Fitting a helical minibinder to the regulatory protein RecX

A protein surface rich in charged side chains poses a chemical problem: a binder must cover the exposed nonpolar patches without stranding nearby charges away from water. This site on the regulatory protein RecX, from a Thermoleophilaceae bacterium, has that character, with aromatic and aliphatic groups set among arginines, aspartates and glutamates. All structures and binding outcomes here are computed, not measured.

The target sequence is: MPSPDANQRALELAYRTLSTRDRTVAEVRALLERKGVGLEAIDHAVVELTAARFLDDERFARLFTEDKRGIERWGSQRIERDLHRRGVPDHLIEAALAVTDRDDELATAMGLLSAKLPSCGSDRDRDRAWRLLVRKGYEPELAYEAVREHGRRAQPT

The starting binder, 86 residues long, is: SQDEQNEKFKGYLIYRIKAIIEMIGYIIAQIKKVQKEDKEKPSESLKIIIFFLFKMLKNNLKKLIGFIIYYIKNQPKVAAEKAARQ

The predicted pose of the binder on its target:
Amino acid sequence: MPSPDANQRALELAYRTLSTRDRTVAEVRALLERKGVGLEAIDHAVVELTAARFLDDERFARLFTEDKRGIERWGSQRIERDLHRRGVPDHLIEAALAVTDRDDELATAMGLLSAKLPSCGSDRDRDRAWRLLVRKGYEPELAYEAVREHGRRAQPT
Amino acid sequence: SQDEQNEKFKGYLIYRIKAIIEMIGYIIAQIKKVQKEDKEKPSESLKIIIFFLFKMLKNNLKKLIGFIIYYIKNQPKVAAEKAARQ
């Protein structure tokens, strides 16, 4: 059984790291392990922080996805990879990504092209645009559609 | 749909506001613990935890403001096209 002092130290360390940025349960556990906190004290801290709603992987996934999609204009594949790497369970990642439909993601991709590559006339330009979107995490078929539609809007008819 | 996207974004804003309200309630509870220990000096660990709780509150308020700004900038408004009058 962990001592009350070990439990209190675990909470102090966890609140310290949470005060800098949002963390997943897996990230808090890993930090406490690196600080030499015993497993039982880590479990106690995670339980208490979850009950107080300071740890919430579902909330983390939802807000992370909205932030990366809206501000940084990441595609779903990049968001999914990063959420998985940060230890969010797959079903919560799936739920967070399901909030945005394909048409919304296509519009975001086209907005990124308009900001970064406003002229897209040559085959080389279209290939560059497609590679940019794939690097940002857009599905390759959606990236192709965005590049094609972006080029259509730039052509007078 | 933009209407569905707006409702989902409003839901995220409400969710963040609820989290902030709960955090304030928890900070108040921790302060009451310090006051309850007035016969003996409160532990330094408890004071440190309260300090970090206020930092968390500040950061969550900044994030709420950022999401409000994001919401305003991404409102689905079709402005009347005035290109023909330029």

The binder presents two helices to the target. Mutations always refer to the binder, and each variant is compared with the baseline, the best design so far.

According to the prediction, the Tyr12Glu + Leu53Phe variant binds worse than the baseline. Binder Tyr12, in the first helix, lies against target Leu63 and Glu66, while binder Leu53, in the second, meets target Tyr15 and Phe54. The variant cannot be placed reliably, so its new contacts are unknown. Glutamate may be repelled by Glu66, or phenylalanine may crowd the two target rings.

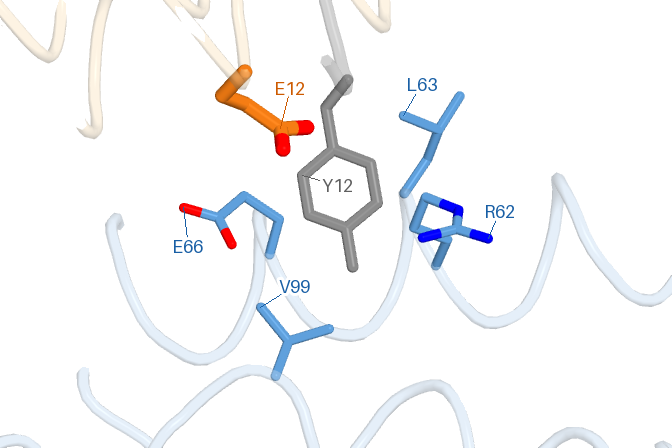
Tyr12Glu is shown near target Arg62, Leu63, Glu66 and Val99, with the old side chain gray, the new one orange and target residues blue. Throughout, dashed lines are the polar contacts of just the one model drawn; the description keeps to bonds found in a majority of the models.

Ile49Leu + Lys55Ser is predicted to leave the binder's hold looser. In the baseline, Ile49 rests on target Glu12 and Tyr15, and Lys55 on target Ser19. Leucine keeps the size of isoleucine but moves its branch, and serine gives up lysine's long hydrocarbon stem. Either could spoil the fit, though the modelled arrangement is too uncertain to tell.

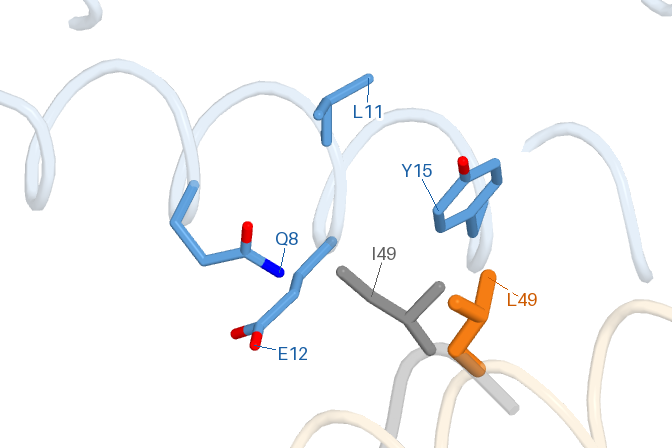
Ile49Leu is shown with target Gln8, Leu11, Glu12 and Tyr15.

The Glu22Ile + Phe52Asn change hurts predicted binding. Binder Glu22 forms a salt bridge with target Arg53, and binder Phe52 spreads across target Tyr15, Arg16 and Ser19. No dependable complex emerges, but the chemistry suggests two costs: isoleucine cannot pair with a charge, and asparagine covers much less surface than a phenyl ring.

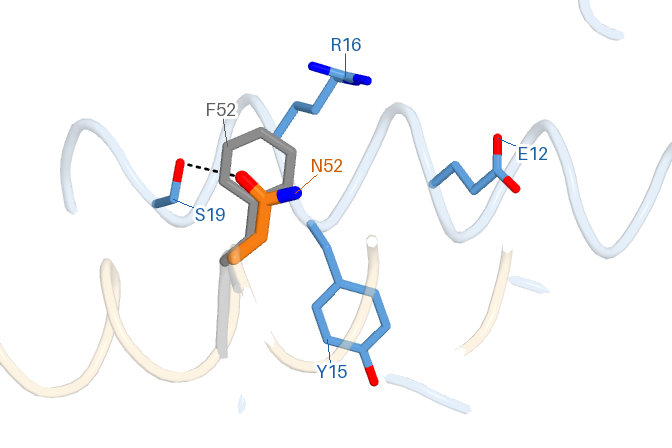
Phe52Asn is shown with target Glu12, Tyr15, Arg16 and Ser19.

If Tyr26Lys + Phe52Met is made, binding is expected to be poorer, and the binder's position becomes uncertain. Binder Tyr26 normally covers target Ala52 and Phe54, a nonpolar patch that offers little to a lysine's charge. Methionine keeps position 52 hydrophobic but trades a flat ring for a flexible chain. With both rings gone, neither can be blamed alone.

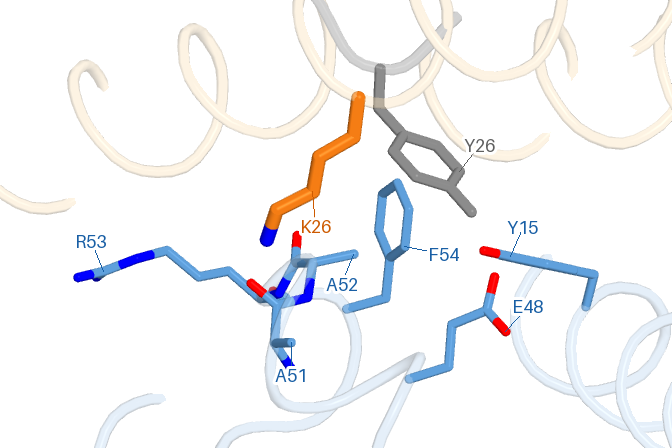
Tyr26Lys is shown near target Ala52, Arg53 and Phe54, with the variant laid onto the earlier design's pose.

The Asn59Ser + Lys63Arg variant is predicted to bind worse than the baseline. Binder Asn59 hydrogen-bonds to the backbone of target Ser19, and binder Lys63 pairs with target Asp22. Both replacements look conservative, yet the model finds no convincing placement. Hydrogen bonds depend on distance and angle, so a shorter serine or a bulkier arginine may miss its partner.

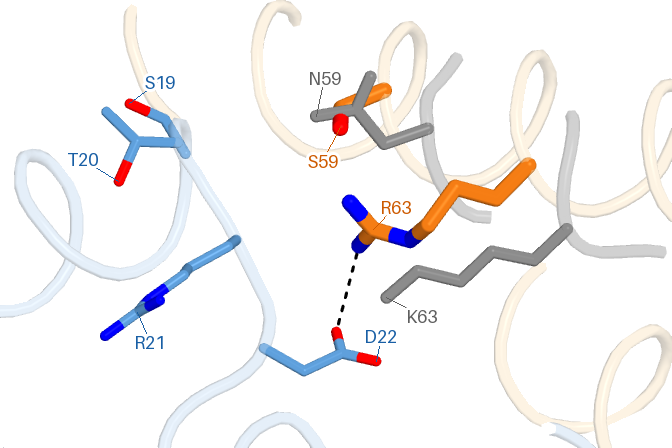
Lys63Arg and Asn59Ser are shown with target Ser19, Thr20, Arg21 and Asp22.

Lys8Ile + Met23Phe loosens the modelled hold on the target. Binder Lys8 has no persistent partner in the baseline, whereas binder Met23 leans on target Phe54. Methionine can bend around a ring in ways that rigid phenylalanine cannot. That is a possible explanation, but the variant's contacts are unresolved and losing the lysine may also matter.

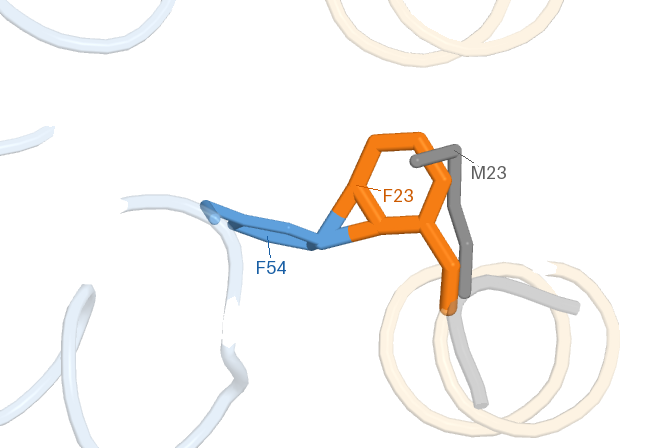
Met23Phe is shown beside target Phe54.

The Phe9Tyr + Phe52Glu change is computed to hurt binding. Binder Phe9 makes no lasting contact with the target, which points suspicion toward position 52. A glutamate there might seem a match for target Arg16, but it sacrifices the ring and brings negative charge toward target Glu12. No trustworthy structure supports such a pairing.

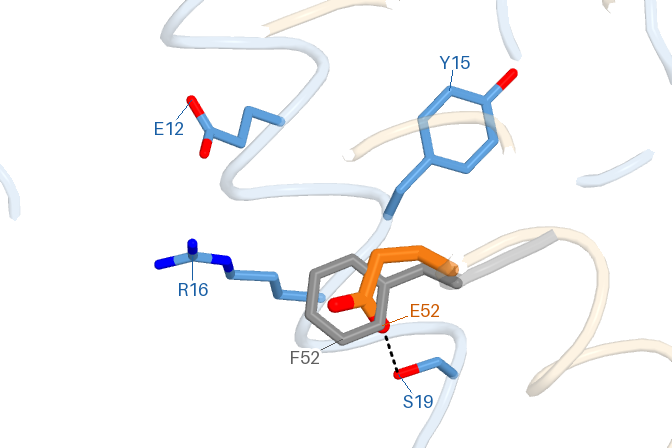
Phe52Glu is shown with target Glu12, Tyr15, Arg16 and Ser19.

With Asn59Asp + Lys63Arg, predicted binding is poorer and the docking is again ambiguous. Aspartate has asparagine's shape but lacks its side-chain hydrogen-bond donor, which could matter at the backbone of target Ser19. However, this variant shares Lys63Arg with the earlier serine variant, so disturbing the salt bridge to target Asp22 could account for both results.

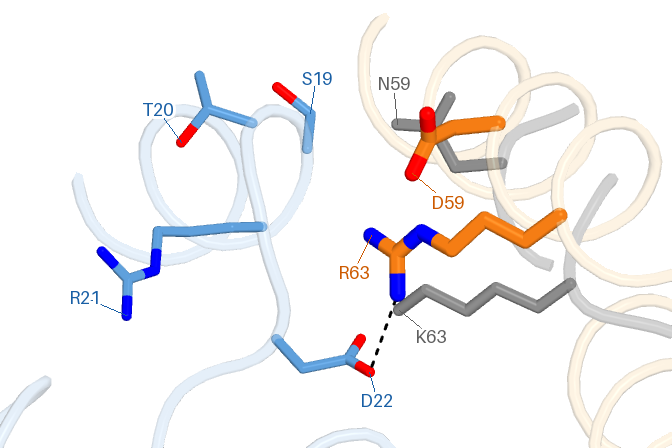
Lys63Arg and Asn59Asp are shown with target Ser19, Thr20, Arg21 and Asp22.

According to the prediction, Leu46Glu + Phe52Val binds worse than the baseline. Binder Leu46 only grazes target Gln8, so little direct contact is at stake there. Valine is nonpolar, but probably too short to span target Tyr15, Arg16 and Ser19 as Phe52 does. The model gives no firm geometry against which to check this.

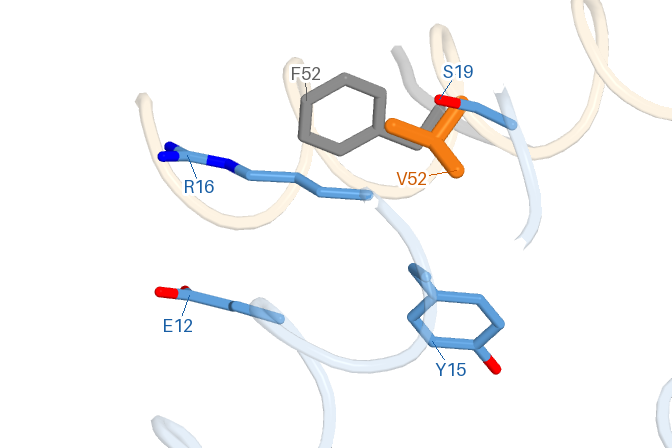
Phe52Val is shown with target Glu12, Tyr15, Arg16 and Ser19.

Lys8Glu + Leu53Glu leaves the predicted hold far looser, with no credible bound arrangement. Glutamate at 53 replaces a hydrocarbon against target Tyr15 and Phe54, and burying a charge between uncharged rings is generally costly. Binder Lys8 has no regular contact to lose, but reversing its charge may add repulsion from the target's acidic groups.

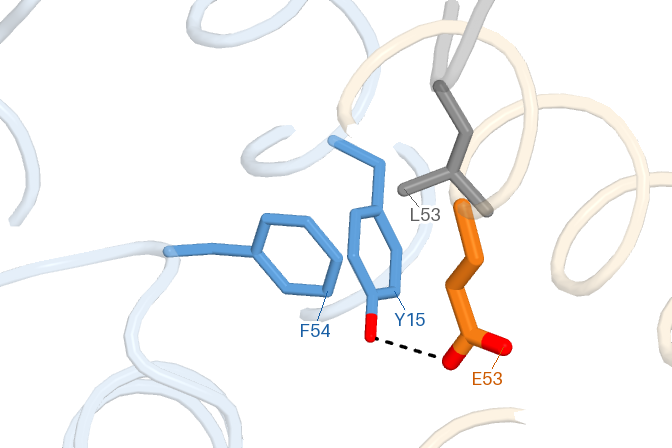
Leu53Glu is shown with target Tyr15 and Phe54.

The Phe52Leu + Asn59Ser change hurts binding in the model. Leucine preserves much of the hydrophobic bulk over target Tyr15, Arg16 and Ser19, though not the flat face. Serine again shortens the side chain that reaches the target backbone at Ser19. The complex is poorly defined, and the two effects cannot be separated.

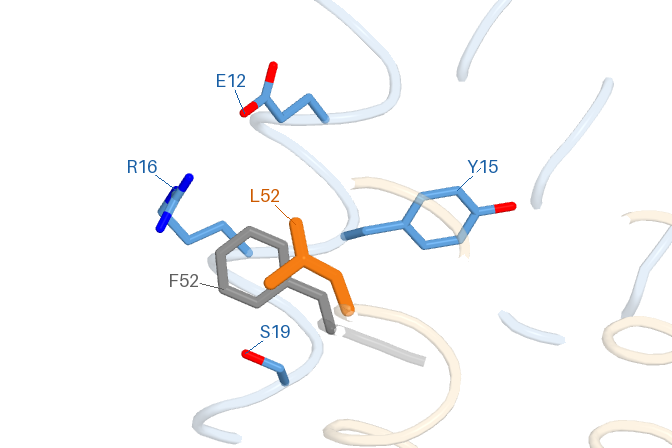
Phe52Leu is shown with target Glu12, Tyr15, Arg16 and Ser19.

If Phe52Lys + Met56Phe is made, binding is expected to be poorer. Binder Met56 nestles against target Leu18, Ser19 and Phe54, where a stiff ring may not fit. Lysine at 52 would also put positive charge beside target Arg16. Both ideas are inferences from the baseline, since the variant has no reliable position on the target.

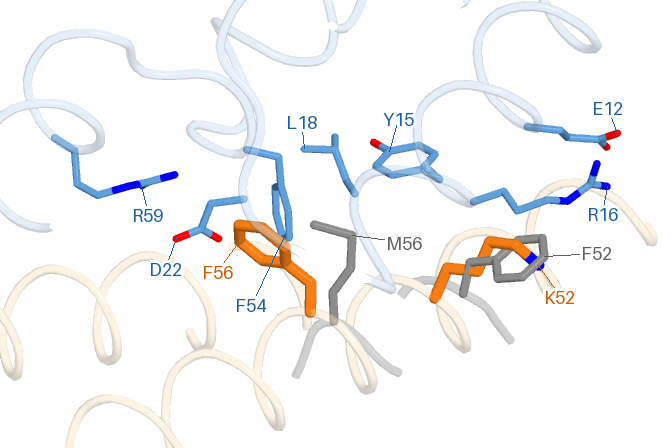
Met56Phe and Phe52Lys are shown with target residues including Tyr15, Arg16, Leu18 and Phe54.

The Phe52Gln + Lys55Tyr variant binds worse than the baseline, according to the prediction. It removes the ring over target Tyr15, Arg16 and Ser19 and adds one a helical turn away, where Lys55 meets Ser19. Its contacts remain undetermined, but an aromatic group nearby apparently does not make up for the one removed.

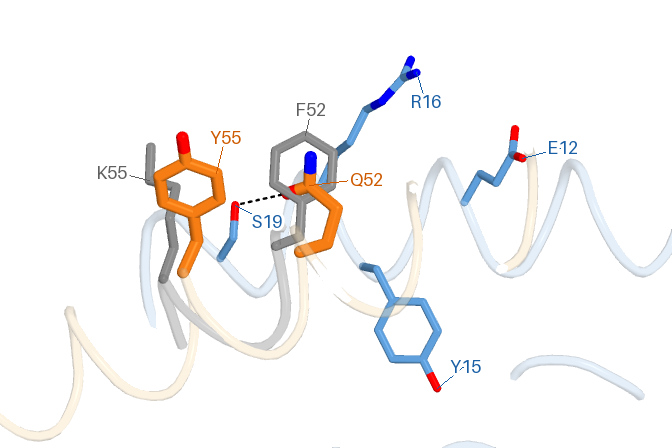
Phe52Gln and Lys55Tyr are shown with target Glu12, Tyr15, Arg16 and Ser19.

Gln5Met + Tyr70Arg leaves the predicted hold about as it was. Binder Gln5 brushes target Asp104, and methionine finds no regular partner. Binder Tyr70 touches target Gly70 and Ile71, while arginine keeps only Ile71, presumably through its hydrocarbon stem. The binder shifts, its Arg16 leaving target Leu63 and its Glu4 approaching the like-charged target Asp104. These peripheral positions seem tolerant, but the starting design remains the baseline.

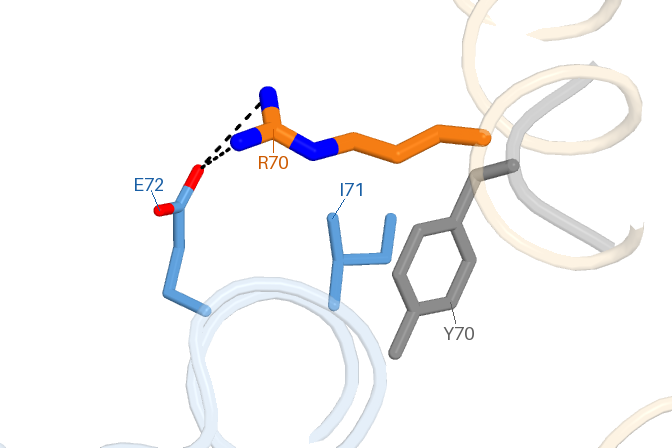
Tyr70Arg is shown with target Ile71 and Glu72, with the old binder laid onto the new pose.

The Phe52Tyr + Leu53Val change greatly helps predicted binding, and this variant becomes the baseline. Tyr52 keeps the contacts with target Tyr15, Arg16 and Ser19, and Val53 those with target Tyr15 and Phe54. The partners are the same, but the binder settles differently. Its Lys8 gains a hydrogen bond to target Thr100, and its Tyr12 now reaches target Asp67.

The shift also separates binder Tyr26 from target Ala52, breaks the bridge from binder Lys63 to target Asp22, and brings binder Glu4 near target Asp104. Plausibly, tyrosine preserves the flat face that the other replacements at 52 lack, while valine stays nonpolar and frees some room. Neither mutation is tested alone, so the credit belongs to the pair.

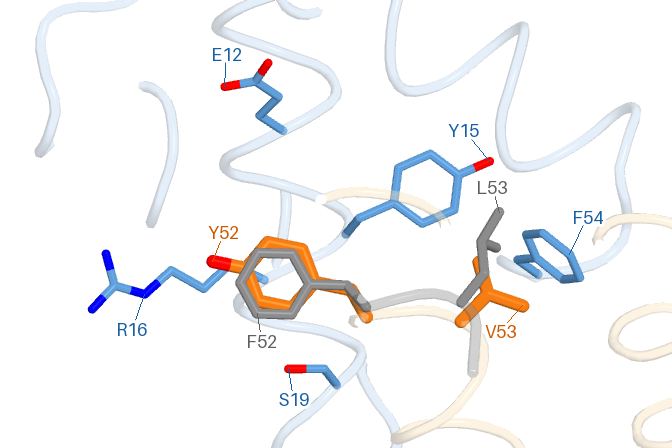
Phe52Tyr and Leu53Val are shown with target Glu12, Tyr15, Arg16, Ser19 and Phe54.

If Gly11Asn + Lys41Glu is added, binding is predicted to be better, and both mutations are kept. Binder Gly11 skims target Arg62, but neither Asn11 nor the loop residue at 41, old or new, holds a steady target contact. Elsewhere, binder Tyr15 switches its hydrogen bond from target Glu58 to Arg62, and binder Asn59 gains one to the backbone of target Thr20. Direct contacts do not explain the gain, though replacing flexible glycine might steady the first helix.

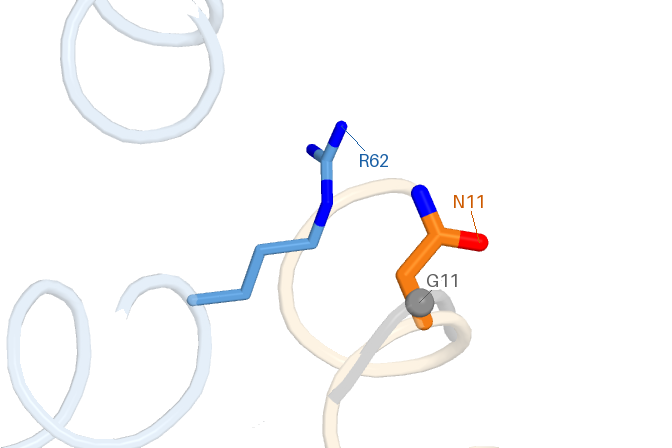
Gly11Asn is shown beside target Arg62.

The best design overall carries Gly11Asn + Lys41Glu + Phe52Tyr + Leu53Val. Its interface is modelled with confidence, and it is predicted to bind far better than the start.

Its sequence is: SQDEQNEKFKNYLIYRIKAIIEMIGYIIAQIKKVQKEDKEEPSESLKIIIFYVFKMLKNNLKKLIGFIIYYIKNQPKVAAEKAARQ

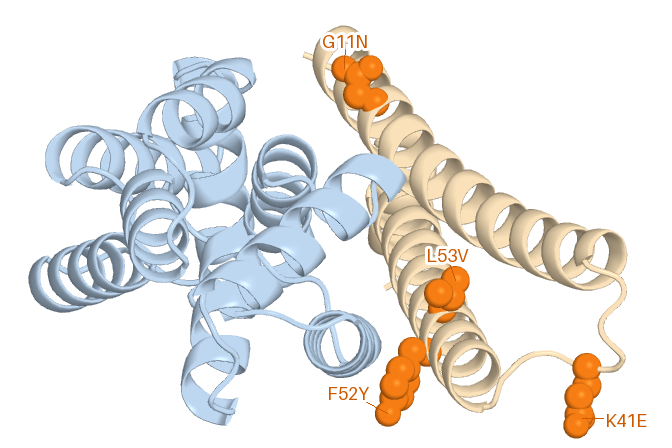
The whole final complex is shown with the target pale blue, the binder pale orange and side chains that differ from the start as orange spheres.

For this target, the predictions favor a nonpolar core over its Tyr15, Leu18 and Phe54. On the binder, that means an aromatic ring at 52, a small hydrophobic side chain at 53, and close packing from Ile49, Met56, Met23 and Tyr26. Binder Tyr12 and Tyr15 cover a second patch around target Leu63 and hydrogen-bond to target Asp67 and Arg62, respectively.

Around these patches, the favored design matches polar partners. Binder Asn59 reaches the backbone of target Ser19 and Thr20, and binder Glu22 pairs with target Arg53. Binder Lys8 pairs with target Asp104, binder Arg16 with target Asp22 and Asp67, and binder Lys63 with target Asp67. Because the mutations come in pairs, the cautions are provisional: the predictions argue against losing the ring at 52, putting charge at 53, introducing phenylalanine at 23, 53 or 56, and assuming that similar polar residues are interchangeable at 59 and 63.